The target is an anti-sigma factor antagonist from Rubrobacteraceae, possibly a single domain of it: MDLHTAPKFQGAVERAAENESVGAVVVDLEEVAFMDSTALSSLMRSKDTLDQRGISLRLAAPSRAVERIFSVTGFQDYFDIFPSREAAIPA

The starting binder is a nanobody: QVQLVESGGGLVQAGGSLRLSCAASGSISSRVFWGWYRQAPGKQRELVAAIGSGGFIIYADSVKGRFTISRDNAKNTVYLQMNSLKPGDTAVYYCNLFQRLGSVKSRYWGQGTQVTVSS

Backbone model:
């Protein structure tokens, strides 16, 4: 992770890495107000790595601002996005 | 199904340029993600550049300012223009395409094209 990643995003990624659940890693975006290209690149690399292991990367609770970033970049078609952390956890 | 064919690799002297192409055939969505990855011997595969359906572009820090990703949607082709090449850019370069068709998510890889940069 380079120096341009927002602290809230970095914290969410670290918590997800520590709390892998059944077949999924959930990144909780609730406290993440902004994403830059570094953060999006980090998520792309994480998804690629996890997909190779058969583990889904799930993004939870993006803010309105982050949702718009996903929409204008097209990343909403790439990532698995859920309205809440609870919704992102596999049954 | 989708097939990806890379071309444009080769041997080039440091400071030189190469342009990689990757053409996709098969059932291609209008909303795809293209990526270029590379893998040097003994190293993990790394993302070099990506371009999403909305045109947003990502580059690895090591190639920013030197490499340019672009696409031609009419030809289902993605390009990587590589300028100011360094010996550290030596690797097999892979084209990648990710798409959703309905509920089905699919990721496809090309066979790779060798890029060798001599000092």
């Amino acid at each position: 992770m380079d120096l341009h990643t927002a602290p809230k995003f970095q914290g969410a990624v670290e918590r997800a890495a520590e709390n892998e659940s059944v077949g999924a890693v959930v990144v909780d975006l609730e406290e993440v107000a902004f994403m830059d290209s570094t953060a999006l690149s980090s998520l792309m690399r994480s998804k690629d790595t996890l997909d190779q292991r058969g583990i889904s990367l799930r993004l939870a609770a993006p803010s309105r601002a982050v949702e718009r970033i996903f929409s204008v970049t097209g990343f909403q078609d790439y990532f698995d996005i859920f309205p809440s952390r609870e919704a992102a956890i596999p049954a | 199904q989708v097939q990806l064919v890379e071309s444009g690799g080769g041997l080039v002297q440091a400071g030189g340029s190469l342009r990689l192409s990757c053409a996709a055939s098969g059932s291609i969505s209008s909303r795809v993600f293209w990526g270029w990855y590379r893998q040097a011997p003994g190293k993990q595969r790394e993302l070099v550049a990506a371009i999403g359906s909305g045109g947003f572009i990502i580059y690895a820090d090591s190639v920013k300012g030197r490499f340019t990703i672009s696409r031609d949607n009419a030809k289902n082709t993605v390009y990587l223009q590589m300028n100011s090449l360094k010996p550290g850019d030596t690797a097999v370069y892979y084209c990648n395409l990710f798409q959703r068709l309905g509920s089905v998510k699919s990721r496809y890889w090309g066979q790779g094209t060798q890029v060798t940069v001599s000092s």

The site comprises a helical stretch of the target from Ser37 to Gln52 and a neighbouring segment from Ser71 to Asp80. It mixes nonpolar side chains (Leu40, Met44, Phe75, Tyr78) with charged ones (Lys47, Asp51, Asp77, Asp80). Residues are numbered sequentially along each chain, not by an antibody scheme. All structures and effects on binding described here are computed, not measured. Each variant is built on the running best, initially the starting nanobody, and replaces it only if it improves on it.

The first variant has histidine in place of Phe33 in CDR1 and aspartate in place of Gly54 in CDR2. Phe33 rests against the target's Gly74, Phe75 and Tyr78, while Gly54 grazes Thr73. The modelled interface deteriorates. His33 keeps both aromatic neighbours and hydrogen-bonds to Asp77, and Asp54 meets Gly74. An acid may be unwelcome near this acidic segment, but either mutation could be responsible.

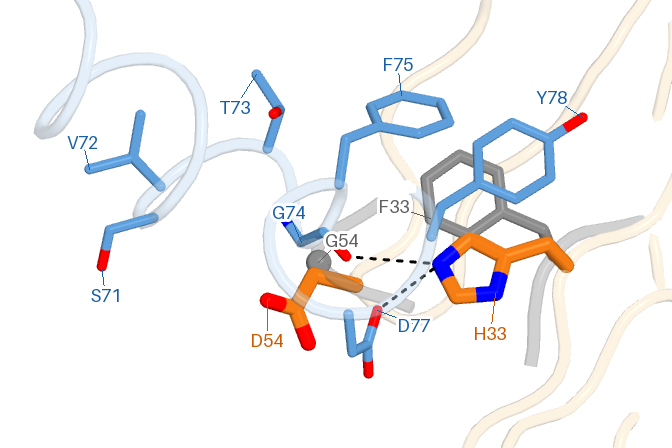
Histidine in place of Phe33 and aspartate in place of Gly54 beside target Gly74, Phe75 and Asp77, with old side chains gray, new ones orange and target residues blue. Here and below, any dashes link polar atoms that lie close in one sampled model; a bond that most other predictions lack is treated as absent in the text.

Next, CDR2 receives aspartate in place of Gly52 and threonine in place of Ser53, neither of which touches the target steadily. The pair is predicted to be strongly deleterious. No reliable pose emerges, so crowding by the added atoms is only a conjecture.

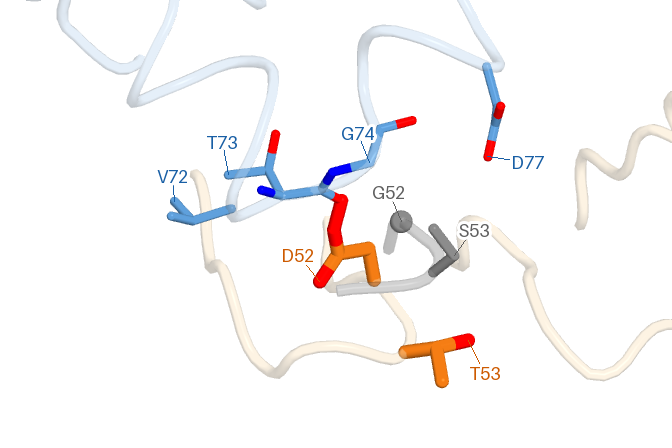
Aspartate in place of Gly52 and threonine in place of Ser53, with target Thr73, Gly74 and Asp77.

Tyrosine in place of Phe33 is tried with tyrosine in place of Lys105. This CDR3 lysine forms a salt bridge with target Asp80 but lies near the like-charged Lys47. Predicted affinity decreases sharply. The complex cannot be modelled with confidence, leaving the cause unresolved, although tyrosine cannot supply the lysine's charge.

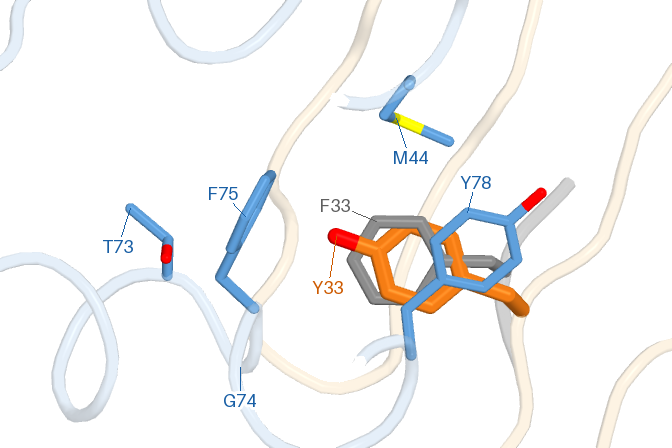
Tyrosine in place of Phe33, with target Met44, Gly74, Phe75 and Tyr78.

Serine in place of Phe56 removes a CDR2 ring that touches target Ser37, Leu40, Thr73 and Phe75. This is predicted to weaken binding. Serine reaches only Thr73, suggesting that the lost nonpolar contact matters in the starting design.

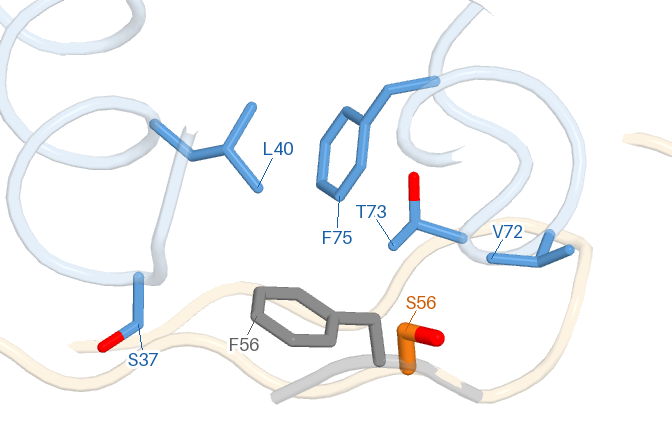
Serine in place of Phe56, with target Ser37, Leu40, Thr73 and Phe75.

Histidine in place of Arg31 alters a CDR1 salt bridge to target Asp77. The mutation is predicted to be neutral. His31 hydrogen-bonds to the same aspartate, and the binder's Arg100 takes up a salt bridge with it, which may compensate.

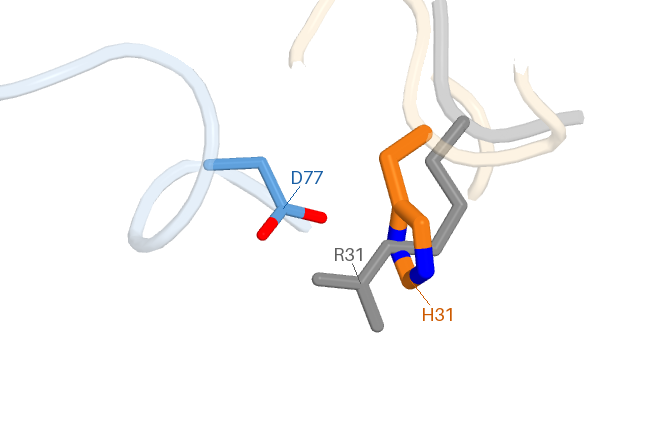
Histidine in place of Arg31, with target Asp77.

Another variant has leucine in place of both Phe33 and Phe98, the latter a CDR3 residue lying against target Lys47 and Tyr78. Predicted affinity decreases. Both leucines touch Tyr78, and Leu33 reaches Met44, but their positions lose contact with Gly74, Phe75 and Lys47. Hydrogen bonds around Tyr78 also rearrange, so no single loss can be blamed.

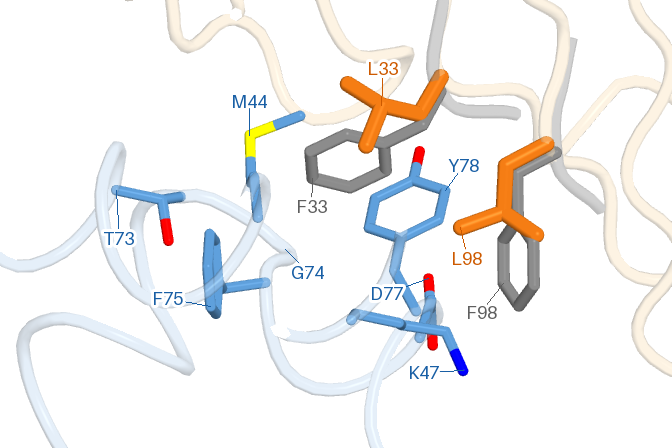
Leucine in place of Phe33 and Phe98, with target Met44, Lys47, Phe75 and Tyr78.

The same two positions then take threonine in place of Phe33 and tyrosine in place of Phe98. The modelled interface improves, and this becomes the running best. Tyr98 preserves the ring's packing and adds a hydrogen bond to Lys47. Thr33 touches only Tyr78, while the binder's Ser53 now hydrogen-bonds to Asp77 and the Gly74 backbone. The smaller residue may let CDR2 settle closer, though the two contributions cannot be separated.

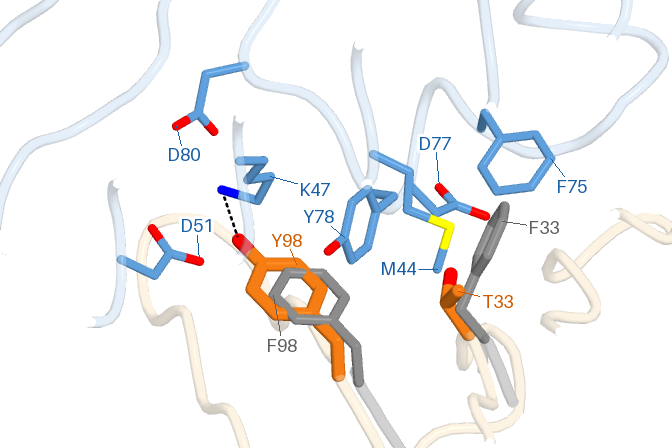
Threonine in place of Phe33 and tyrosine in place of Phe98, with target Lys47, Phe75, Asp77 and Tyr78.

Tyrosine in place of Phe56 adds a hydroxyl to a ring now touching target Ser37, Thr73 and Phe75. Predicted affinity is essentially unchanged. Tyr56 retains Thr73 and Phe75, and its hydroxyl finds no evident partner.

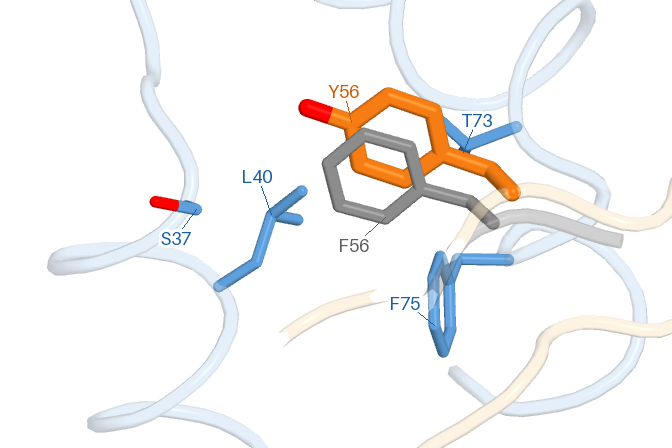
Tyrosine in place of Phe56, with target Ser37, Thr73 and Phe75.

Alanine in place of Gly52 adds a methyl group where the binder only brushes target Thr73 and Phe75. The mutation is predicted to strengthen binding and is carried forward. Ala52 fits against Gly74 and Phe75, probably filling a small gap without introducing a polar group.

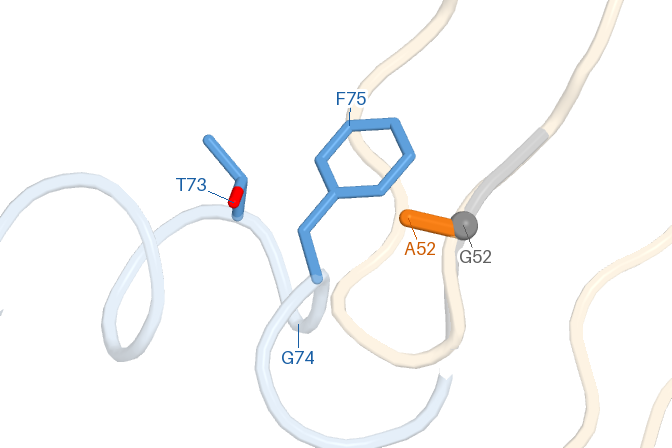
Alanine in place of Gly52, with target Thr73, Gly74 and Phe75.

Alanine in place of Phe56 follows, removing a ring that here contacts target Ser37, Leu40 and Thr73. The modelled interface holds steady. Ala56 touches only Thr73, just as serine does. The contacts do not explain the different outcomes, but the intervening mutations may have made the ring dispensable.

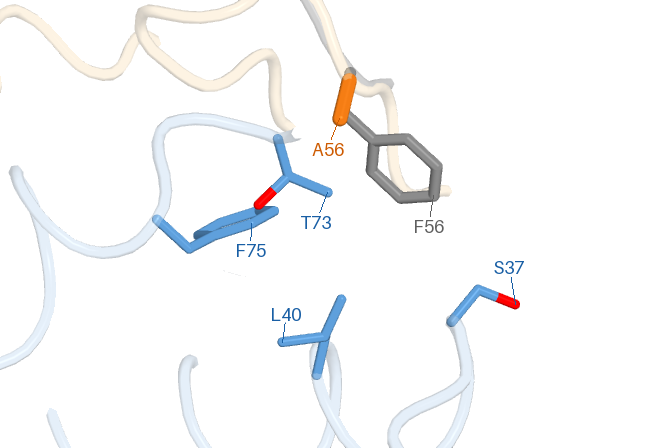
Alanine in place of Phe56, with target Ser37, Leu40 and Thr73.

Valine in place of Thr33, which touches target Tyr78, is paired with leucine in place of Ile58, a CDR2 residue covering Leu40, Ser41 and Phe75. Together they are predicted to be deleterious. Val33 still meets Tyr78, Leu58 exchanges Ser41 for Ser37, and the binder's Ser53 no longer packs against Asp77. Either the lost hydroxyl or the altered branching could disturb the fit.

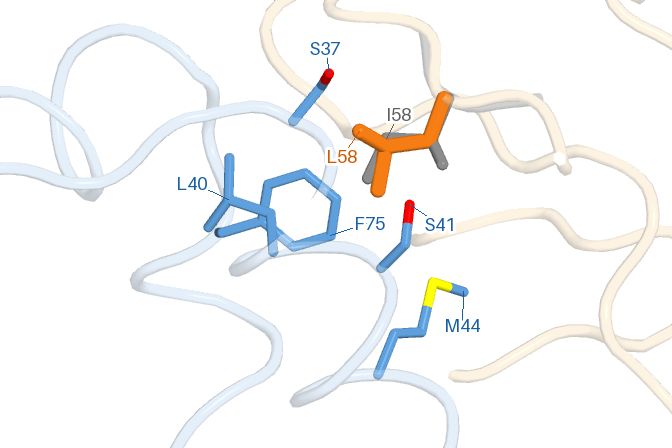
Leucine in place of Ile58, with target Ser37, Leu40, Ser41 and Phe75.

Threonine in place of both Phe56 and Ile58 changes two residues that share contact with target Leu40. The modelled interface deteriorates. Thr56 keeps only Thr73, and Thr58 hardly reaches the target. Since alanine is tolerated at 56 in this background, the shorter, more polar residue at 58 is the likelier cause.

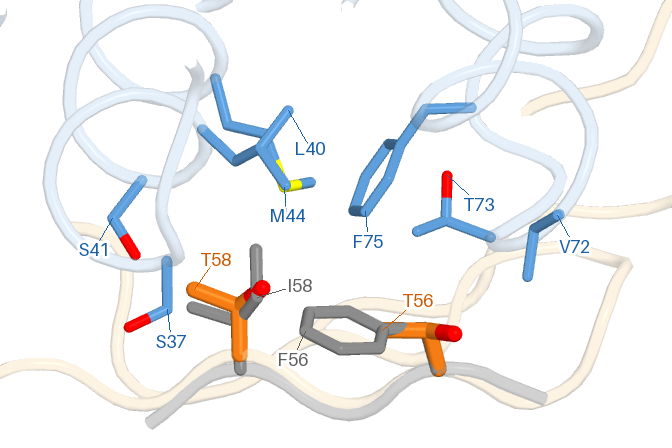
Threonine in place of Phe56 and Ile58, with target Leu40, Ser41, Thr73 and Phe75.

Glutamine in place of Phe56 brings an amide to the spot beside target Ser37, Leu40 and Thr73. The predicted effect is neutral. Gln56 lies along Thr73 and Phe75, again suggesting that no ring is needed here at this stage.

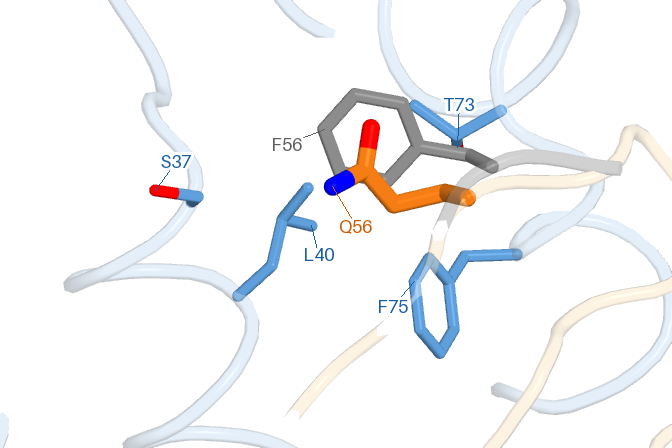
Glutamine in place of Phe56, with target Ser37, Leu40, Thr73 and Phe75.

Arginine in place of Gly54 comes with asparagine in place of Arg107. Gly54 makes a backbone hydrogen bond with target Thr73. Arg107, in CDR3, pairs with Asp51 and both touches and hydrogen-bonds to Tyr78, but sits near Lys47. Predicted affinity increases, giving a new running best. Arg54 keeps the backbone bond and extends over Val72, Thr73 and Gly74, whereas Asn107 only skims Asp51. Added packing, relief of repulsion from Lys47, or both may outweigh the lost salt bridge.

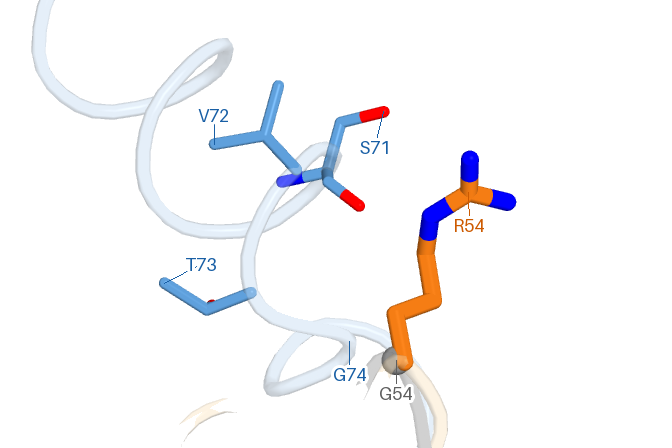
Arginine in place of Gly54, with target Val72, Thr73 and Gly74.

Lysine in place of Tyr98 replaces the ring lying against target Lys47 and Tyr78. It is predicted to weaken binding. Lys98 keeps both neighbours, but the binder's Arg100 loses its bonds to Phe79 and Asp80. A flexible cation beside Lys47 is plausibly a poor substitute for a neutral ring.

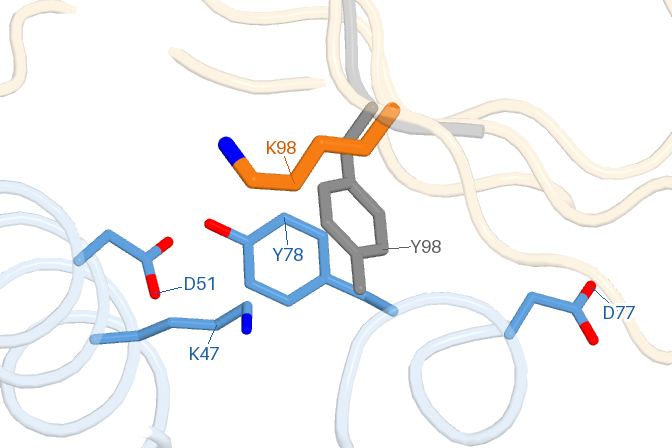
Lysine in place of Tyr98, with target Lys47 and Tyr78.

Serine in place of Ala52, which touches target Phe75, is combined with glycine in place of Ile58, which here spans Leu40, Ser41, Met44 and Phe75. The modelled interface deteriorates severely. Ser52 hydrogen-bonds to the Thr73 backbone while the binder's Arg54 loses its bond there, and Gly58 leaves the nonpolar patch uncovered. That missing cover probably matters, though serine may share the responsibility.

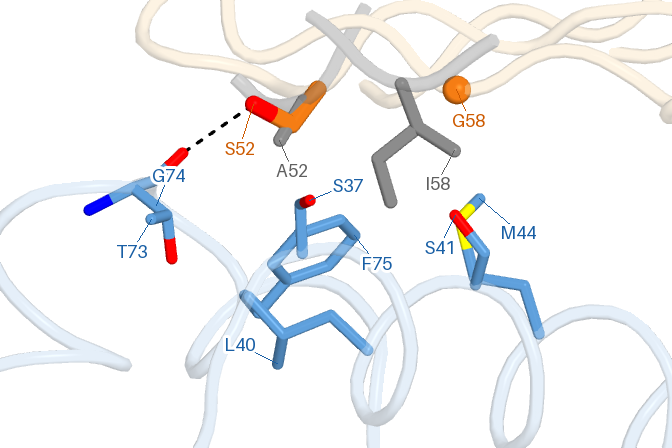
Serine in place of Ala52 and glycine in place of Ile58, with target Leu40, Met44, Thr73 and Phe75.

Alanine in place of Arg100 removes a CDR3 side chain that pairs with target Asp80 and hydrogen-bonds to the backbone of Gln76 and Phe79. Predicted affinity stays about the same. Ala100 touches Asp77, the binder's Lys105 picks up the Gln76 backbone, and Tyr98 hydrogen-bonds to Lys47. These neighbours appear able to make up the loss.

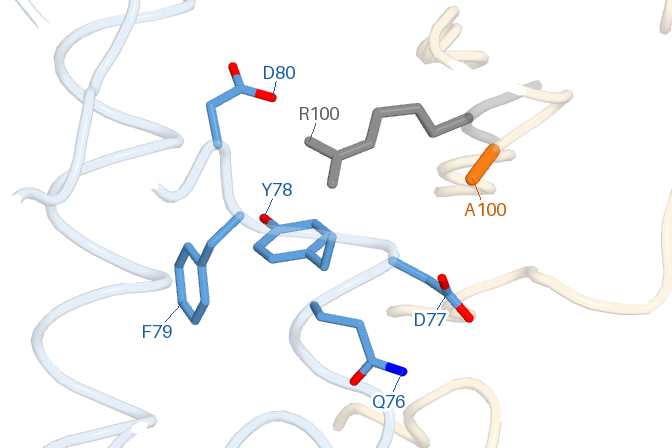
Alanine in place of Arg100, with target Gln76, Asp77, Phe79 and Asp80.

Histidine in place of Ser53 is tried with isoleucine in place of Phe56. Ser53 hydrogen-bonds to target Asp77 and the Gly74 backbone, and Phe56 touches Ser37, Leu40 and Thr73. The variant is predicted to be strongly deleterious. Ile56 meets Thr73 and Phe75. His53 keeps the Asp77 bond but not the Gly74 bond, and the binder's Arg54 loses its backbone bond to Thr73. Given the tolerance seen at 56, the bulkier histidine is the main suspect.

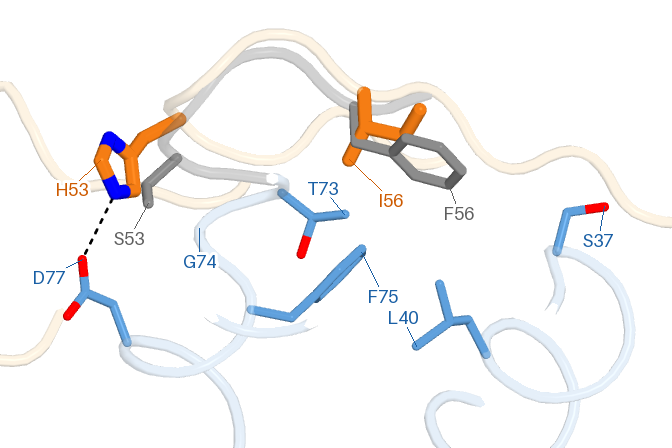
Histidine in place of Ser53 and isoleucine in place of Phe56, with target Thr73, Gly74, Phe75 and Asp77.

The overall best design carries Thr33, Ala52, Arg54, Tyr98 and Asn107, and its confidently modelled interface is greatly improved over the start: QVQLVESGGGLVQAGGSLRLSCAASGSISSRVTWGWYRQAPGKQRELVAAIASRGFIIYADSVKGRFTISRDNAKNTVYLQMNSLKPGDTAVYYCNLYQRLGSVKSNYWGQGTQVTVSS

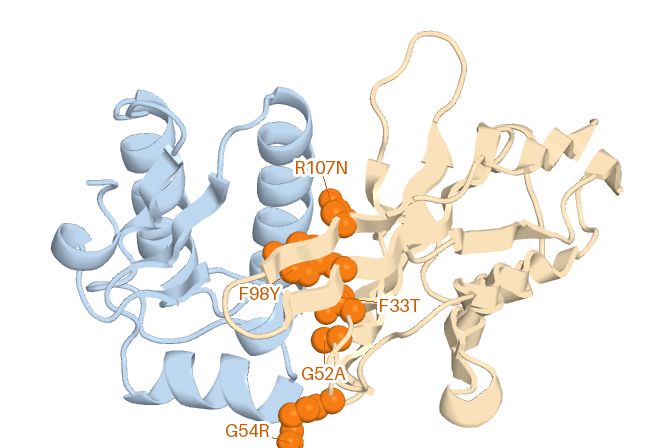
The final complex, with the target pale blue, the binder pale orange and the side chains that differ from the start as orange spheres.

For this target, the predictions favor a close-fitting CDR2: alanine at binder position 52 against target Phe75, a small hydrogen-bonding serine at 53 beside Gly74 and Asp77, and isoleucine at 58 over Leu40, Ser41, Met44 and Phe75. They also favor tyrosine at 98 against Lys47 and Tyr78 together with threonine at 33, and arginine at 54 along Val72 to Gly74 together with asparagine at 107. Each of those pairs is supported only as a pair.

Binder residues 31, 100 and 105 offer polar partners to target Asp77 and Asp80, although either arginine, at 31 or 100, can be replaced singly with little predicted effect. Position 56 accepts varied side chains in the improved designs. Lysine at 98 is best avoided. On the less certain evidence of paired mutations, so are aspartate at 52 or 54, a bulkier residue at 53, and a short or polar one at 58.